# Tuning an antibody against a Brachyspira phage-associated protein

The target is a putative phage-associated protein from Brachyspira. The site is a largely helical surface with flanking loops, rich in charged and polar side chains.

Target sequence: MKYIAKEKTKRQKMLAKIHIGKKYLGLNEYDYRIFLKAATGKESTKYMSIDELKEVLNSMNSAGFNTSVHTHKSKYFYVSAYDTRYLSEKQVKYIKGLWWQNAKNPNEETLRAFIKRITAKNSLSECGQKEANILITALQEIKK

The binder is an antibody Fv, which starts as: VH: EVQLQQSGAELVRPGALVKLSCKASGFSVTDGEIHWVKQRPEQGLELIGWIAVFDDVTIYDPKFQDKASITADTSSNTAYLQLSSLTSEDTAVYYCARIYGAYFDYWGQGTTLTVSS VL: DIKMTQSPSSMSASLGESVTITCKASRDIGNLLSWYQQKPWKSPKTLIYYADRLADGVPSRFSGSGSGQDYSLTISSLESDDTATYYCLQLGDSIGTFGSGTKLELK

A model of the two together, with the target as the first chain:
Amino acid sequence: MKYIAKEKTKRQKMLAKIHIGKKYLGLNEYDYRIFLKAATGKESTKYMSIDELKEVLNSMNSAGFNTSVHTHKSKYFYVSAYDTRYLSEKQVKYIKGLWWQNAKNPNEETLRAFIKRITAKNSLSECGQKEANILITALQEIKK
Amino acid sequence: EVQLQQSGAELVRPGALVKLSCKASGFSVTDGEIHWVKQRPEQGLELIGWIAVFDDVTIYDPKFQDKASITADTSSNTAYLQLSSLTSEDTAVYYCARIYGAYFDYWGQGTTLTVSS
Amino acid sequence: DIKMTQSPSSMSASLGESVTITCKASRDIGNLLSWYQQKPWKSPKTLIYYADRLADGVPSRFSGSGSGQDYSLTISSLESDDTATYYCLQLGDSIGTFGSGTKLELK
Repeated sequence: MKYIAKEKTKRQKMLAKIHIGKKYLGLNEYDYRIFLKAATGKESTKYMSIDELKEVLNSMNSAGFNTSVHTHKSKYFYVSAYDTRYLSEKQVKYIKGLWWQNAKNPNEETLRAFIKRITAKNSLSECGQKEANILITALQEIKK
Repeated sequence: EVQLQQSGAELVRPGALVKLSCKASGFSVTDGEIHWVKQRPEQGLELIGWIAVFDDVTIYDPKFQDKASITADTSSNTAYLQLSSLTSEDTAVYYCARIYGAYFDYWGQGTTLTVSS
Repeated sequence: DIKMTQSPSSMSASLGESVTITCKASRDIGNLLSWYQQKPWKSPKTLIYYADRLADGVPSRFSGSGSGQDYSLTISSLESDDTATYYCLQLGDSIGTFGSGTKLELK
């Protein structure tokens, strides 16, 4: 009994952190399931191994849930409620789409670095219409 | 229409066990998180724990880990809070509430539990 | 475990005034802060989420601000219907924490 409860506690701590990341990234249920599938091939954490849960947390870190500065190529992008603080979903999709299309190593961490360099803002959540126009122009000018 | 309907008031003796229910309608109990909130008379709100049914996750505040058990039944679309070894400290109103996204968007009406010798 | 320090614990104000309620978290909660209004014998109602986003159907005289550890709710142009207890909630931890509440009464 205690051994089973101790193992569940470790797994439950990781799942709790994943659910904090879900809220931090503003993932609704649909986007969350897509995020999980993209990270592990599974739409639910129910039968994920500890290693698969670590992959979810690593993917959330790359999407901006952690302050860690790691760059690796992310296959997909997401539009979170946090991203749409001042910008429409369409604007955020377009900006992120251009980054994933044109950047050498597209992920949320490299996008935030680009945003800071071009606009002095720390993320899309701080960007208004003026910053969006600046970003779109700069993104369209990126050469292969 | 989205609604959380809670079971009726309970009057119980110390040492007893009680199971409170929270029936969801207008959405599946598998969507988002169902949280249980305790409010003692004339006091603030306190989270007990939550369940995310789709992910098979149940998390408790350490204060309630040996007091509370949170479950759900998808066939009846109902979440449950079980409280054991009741004392006068457990006398409170208990709410269930859903988080969908990043905040509580729907609340149950509350269930009053009175523990009296 | 994240502690929330909410102030003031109670206040009185006149119709048409502005009031501000504050919450301080013991560490950075990443704007995962929401504000709730609770009237006697009723369930809480969401006012603000993500620190500064207005929930649907909430009058624009309610506004939120803050980041990191420090957050505020401002109610401008107070109306009699605003008599209630207000709570902040952080969701930046495995278990959320409510502030202790602010009881607002209109003179």

Binder residues carry the label heavy or light, and unlabelled residues belong to the target. Numbering runs sequentially along each chain. All structures and binding changes here come from a model's assessment of each variant's interface, so they are computed rather than measured.

At the start, heavy CDR-H1 forms salt bridges with K23 and R33, while CDR-H2 lies against H19 and the loop from E43 to K46. The light chain meets K23, Y24 and R85. Each candidate is built on, and compared with, the best design so far, called the baseline.

1. Heavy F54Y, in CDR-H2, has a neutral predicted effect. Phenylalanine rests against R33, E43 and S44. Tyrosine keeps the backbone hydrogen bond to S44 but gives up that packing, at no evident cost. The baseline stays.

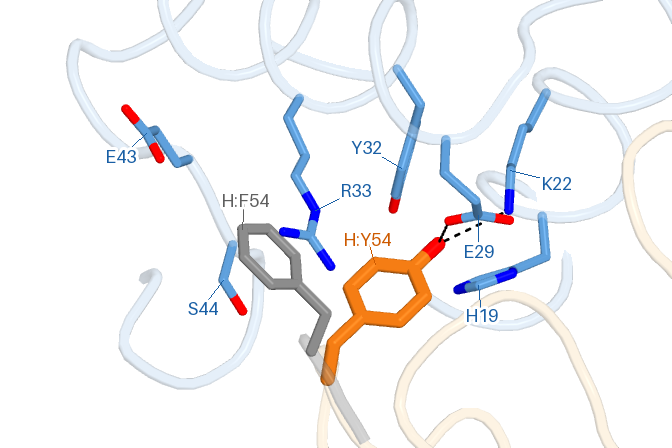
Heavy F54Y near R33, E43 and S44, with the old side chain gray, the new one orange and target residues blue. The close-ups each come from a single predicted structure, whose polar contacts are dashed; the text goes by what most predictions agree on, which may be fewer bonds.

2. For light S94L, in CDR-L3, the predicted effect is negative. Serine only grazes A16 and I20, and leucine packs against both. However, the pose shifts, heavy G32 loses its backbone hydrogen bond to E29, and light L91 leaves K23. Those losses may outweigh the new hydrophobic contact, and serine remains.

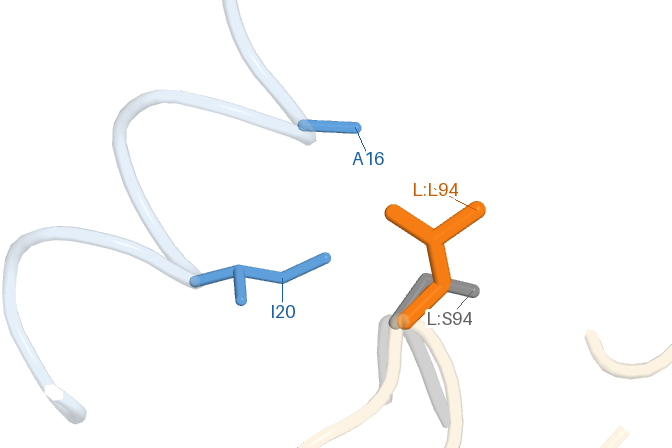
Light S94L beside A16 and I20, with the old binder laid onto the new pose.

3. Light L32F puts an aromatic ring in CDR-L1, with a negative predicted effect. Either side chain lies against K23 and Y24, but with phenylalanine the binder moves, and K23 loses its packing with heavy I99 and its backbone hydrogen bond with light Y50. The ring is probably too bulky here, and the baseline keeps leucine.

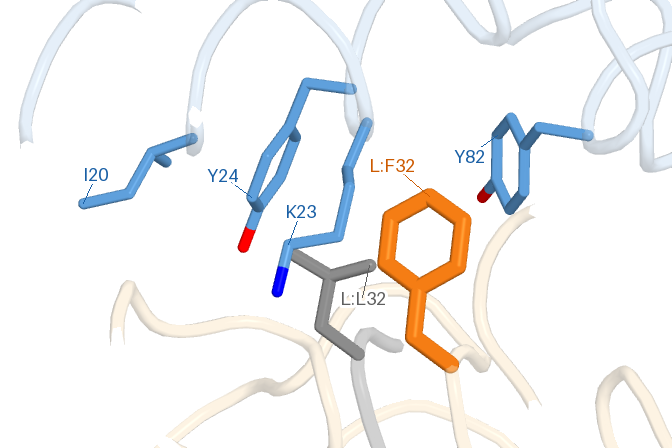
Light L32F with I20, K23, Y24 and Y82.

4. The predicted effect of heavy E33Q, in CDR-H1, is negative. Glutamine preserves glutamate's hydrogen bond to H19 but cannot form its salt bridge with K23. The pose also shifts, taking heavy Y100 off E29. Since the two side chains are nearly the same size, charge is likely what matters. Glutamate stays.

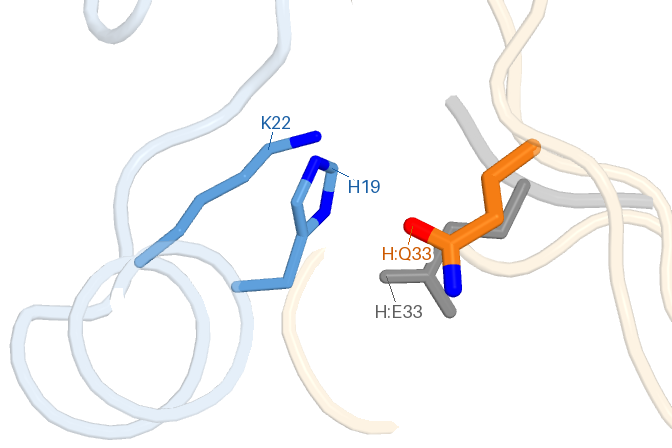
Heavy E33Q near H19 and K22, with the old binder superimposed on the new pose.

5. Light R53K exchanges one positive residue for another in CDR-L2, and the predicted effect is neutral. Arginine packs against R85, whereas lysine only brushes it in a shifted pose, suggesting that this contact contributes little. The mutation is dropped.

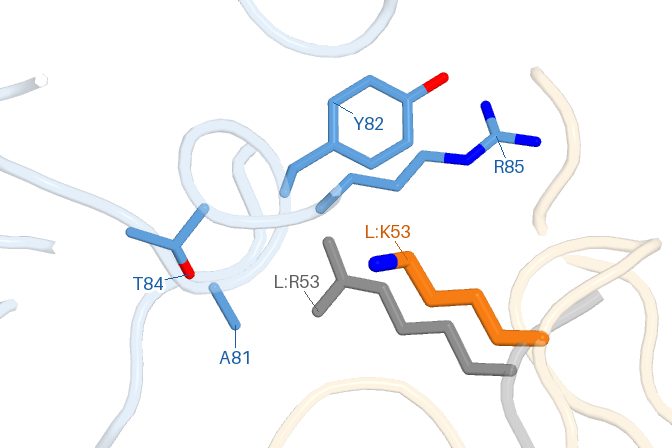
Light R53K alongside A81, Y82, T84 and R85.

6. Heavy I59F, in CDR-H2, has a positive predicted effect. Isoleucine covers Q12 and A16, and phenylalanine extends that coverage to K8 and L15. The binder resettles, bringing heavy P62 onto A5 and heavy Q65 onto K6, both from the framework. A broad ring seems to suit this helix face, where even lysine and glutamine offer nonpolar stems to lean on. This candidate becomes the baseline.

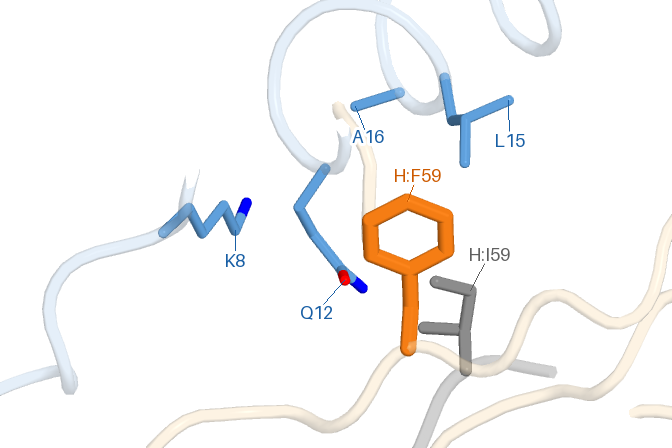
Heavy I59F with K8, Q12, L15 and A16.

7. With light N31V, in CDR-L1, the prediction is essentially unchanged. Neither residue holds a lasting contact with the target. The contacts of heavy P62 with A5 and heavy Q65 with K6 disappear, which suggests they are dispensable on their own. Asparagine is retained.

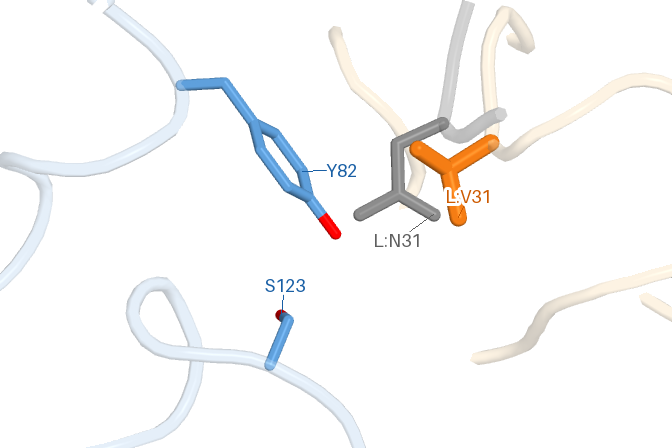
Light N31V shown with Y82 and S123.

8. Light S94N, in CDR-L3, comes out negative in the prediction. In the current baseline, serine hydrogen-bonds to K8, while asparagine leans on A16 instead. As the pose moves, heavy F59 loses K8, heavy P62 loses A5, and heavy Q65 loses its hydrogen bond to the K6 backbone. Disruption around K8 is a plausible cause, and the mutation is discarded.

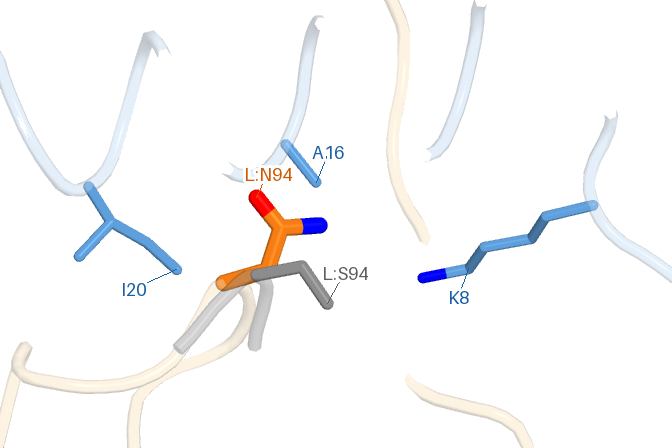
Light S94N near K8, A16 and I20.

9. Light D52N removes a charge from CDR-L2, with a negligible predicted effect. The aspartate, paired with R85 at the start, has no stable partner in this baseline. Asparagine packs against R85, bonds to it through its own backbone, and hydrogen-bonds to S125. The contacts do not explain why this brings no gain. The baseline holds.

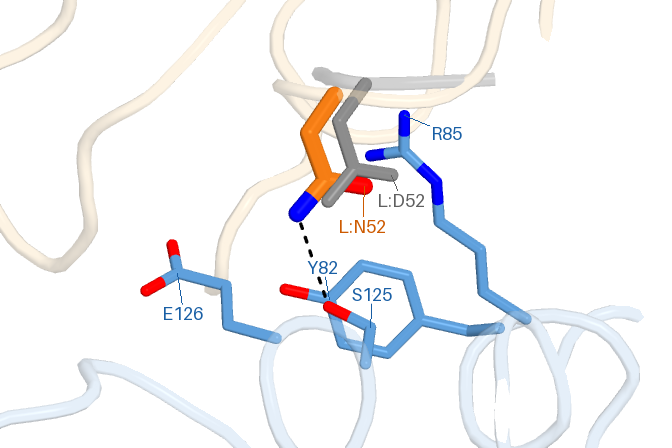
Light D52N with Y82, R85, S125 and E126.

10. For light Y50K, in CDR-L2, the predicted effect is positive. Tyrosine hydrogen-bonds to the backbone of K23 and G26, whereas lysine, in a shifted pose, bonds to the backbone of Y24. A helix ends here, and exposed carbonyl oxygens at a helix end often favor a positive charge, which may account for the gain. Light K50 joins heavy F59 in the baseline.

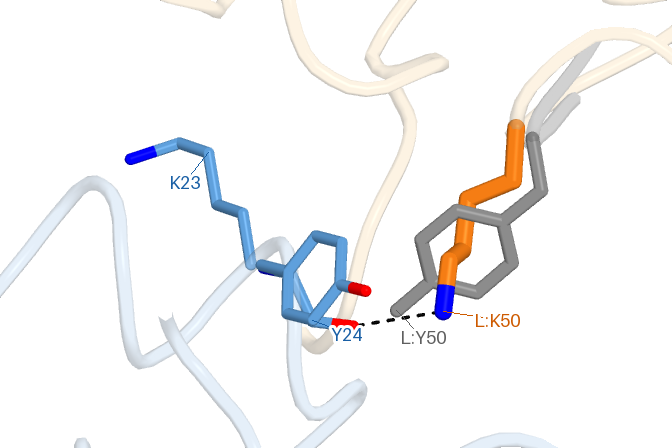
Light Y50K beside K23 and Y24, with the old binder laid onto the new pose.

11. Light R53W, in CDR-L2, is neutral in its predicted effect. Arginine by now makes no consistent contact, and tryptophan reaches A113. As with lysine earlier, the side chain at this position appears to matter little, and arginine stays.

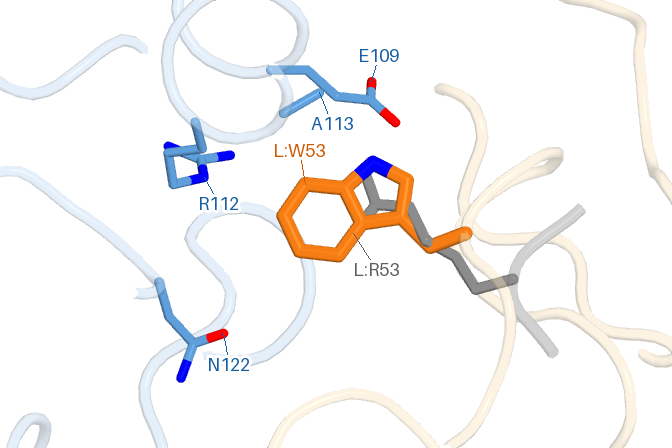
Light R53W with E109, R112, A113 and N122.

12. This candidate combines heavy F54H in CDR-H2, light G30I in CDR-L1 and light S94Y in CDR-L3, and their joint predicted effect is positive. Histidine keeps phenylalanine's packing against R33 and S44 and the backbone bond to S44, while adding hydrogen bonds to R33 and the E43 backbone. Isoleucine settles against Y24 and F65, where glycine only skims Y24. Tyrosine lies along K8, replacing serine's now faint contacts with K8, A16 and I20. Meanwhile, heavy F59 loses L15. Both the new polar bonds and the added packing could help, but no mutation can be credited alone. All three enter the baseline.

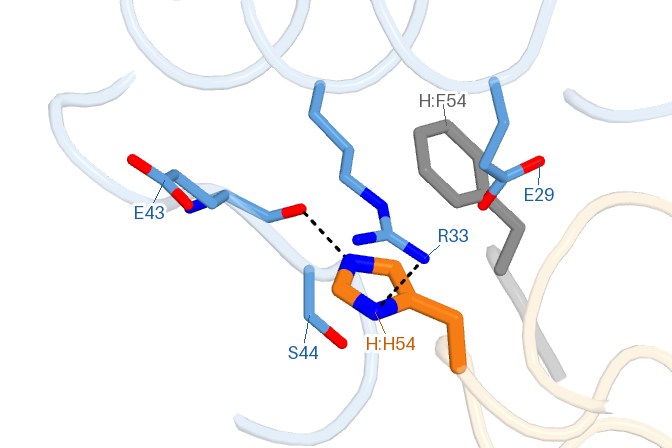
Heavy F54H with E29, R33, E43 and S44.

13. Light K50R, in CDR-L2, leaves the prediction about level. Arginine bonds to the Y24 backbone just as lysine does, consistent with this spot accepting either positive group. Elsewhere, light R53 comes close to the like-charged R112. Lysine is kept.

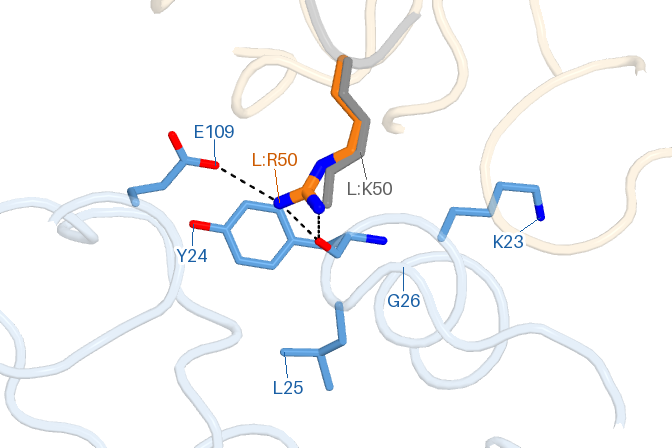
Light K50R near K23, Y24, L25 and G26, with the old binder superimposed on the new pose.

14. Together, heavy A52P in CDR-H2, heavy A102V in CDR-H3 and light Y94G in CDR-L3 have a strongly negative predicted effect. Proline presses on H19 and valine on K23, residues the alanines hardly reach. Glycine gives up tyrosine's packing against K8 and only grazes I20. In the shifted pose, heavy D31 and heavy G32 lose their hold on E29, and heavy D55 no longer packs against H19. Heavy F59 regains L15, and heavy E33 gains a salt bridge with K22 but also approaches the like-charged E29. Crowding at the center of the site may be responsible, though the mutations' effects cannot be separated. None is kept.

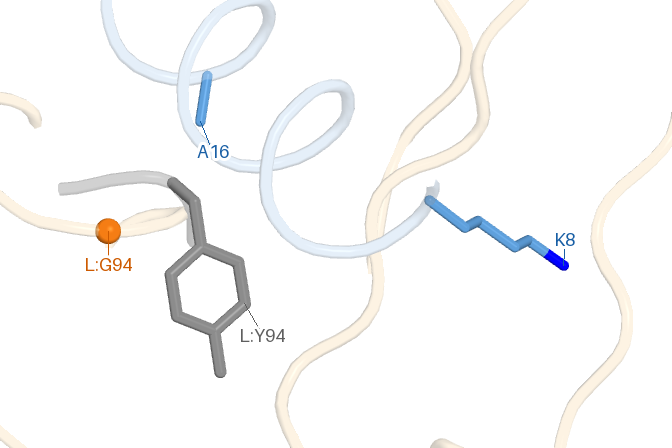
Light Y94G shown with K8 and A16.

15. Heavy F59Y adds a hydroxyl to the CDR-H2 ring, and the predicted effect is neutral. Tyrosine still rests on A16 but trades packing against K8 and Q12 for hydrogen bonds to the backbone of Q12 and A16. The exchange appears roughly even, and phenylalanine stays.

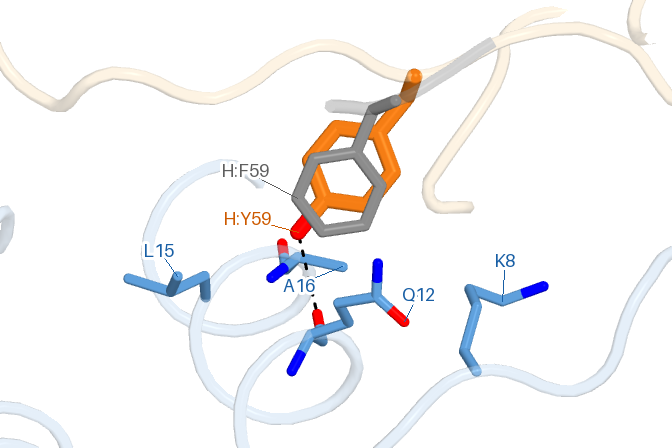
Heavy F59Y with K8, Q12, L15 and A16.

The best design is candidate 12, which carries heavy F54H and I59F with light G30I, Y50K and S94Y. Its predicted binding is far better than the starting design's, and its interface is modelled with confidence.

Final sequence: VH: EVQLQQSGAELVRPGALVKLSCKASGFSVTDGEIHWVKQRPEQGLELIGWIAVHDDVTFYDPKFQDKASITADTSSNTAYLQLSSLTSEDTAVYYCARIYGAYFDYWGQGTTLTVSS VL: DIKMTQSPSSMSASLGESVTITCKASRDIINLLSWYQQKPWKSPKTLIYKADRLADGVPSRFSGSGSGQDYSLTISSLESDDTATYYCLQLGDYIGTFGSGTKLELK

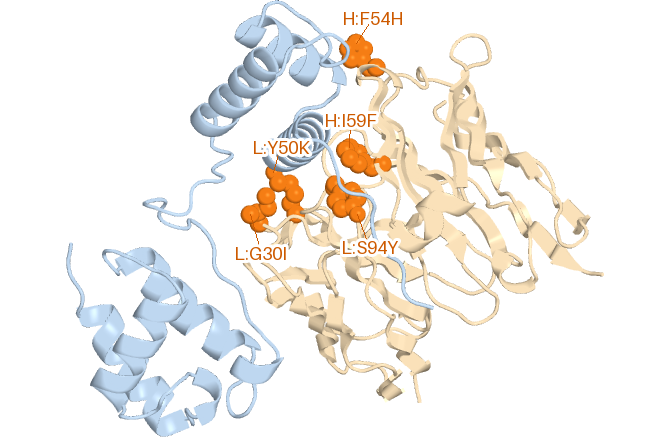
The final complex, with the target pale blue, the binder pale orange and side chains that differ from the start as orange spheres.

What does this target want from a binder? The predictions favor a polar, acidic center: heavy E33 pairing with K23, heavy D31 with R33, and heavy D55 hydrogen-bonding to H19, Y32, S44 and T45. Of these, only heavy E33 is tested directly, and it does better with its charge. Around that center, they favor an aromatic ring at heavy 59 against the Q12 to A16 helix face, a positive side chain at light 50 near the Y24 backbone, and leucine over phenylalanine at light 32. Histidine at heavy 54, isoleucine at light 30 and tyrosine at light 94 are supported as a set, while the mutations tried at light 31, 52 and 53 make little difference.

The predictions disfavor leucine or asparagine at light 94, and especially the combination of heavy P52, heavy V102 and light G94. More broadly, they argue against gaining local packing at the cost of established contacts with K23 and E29.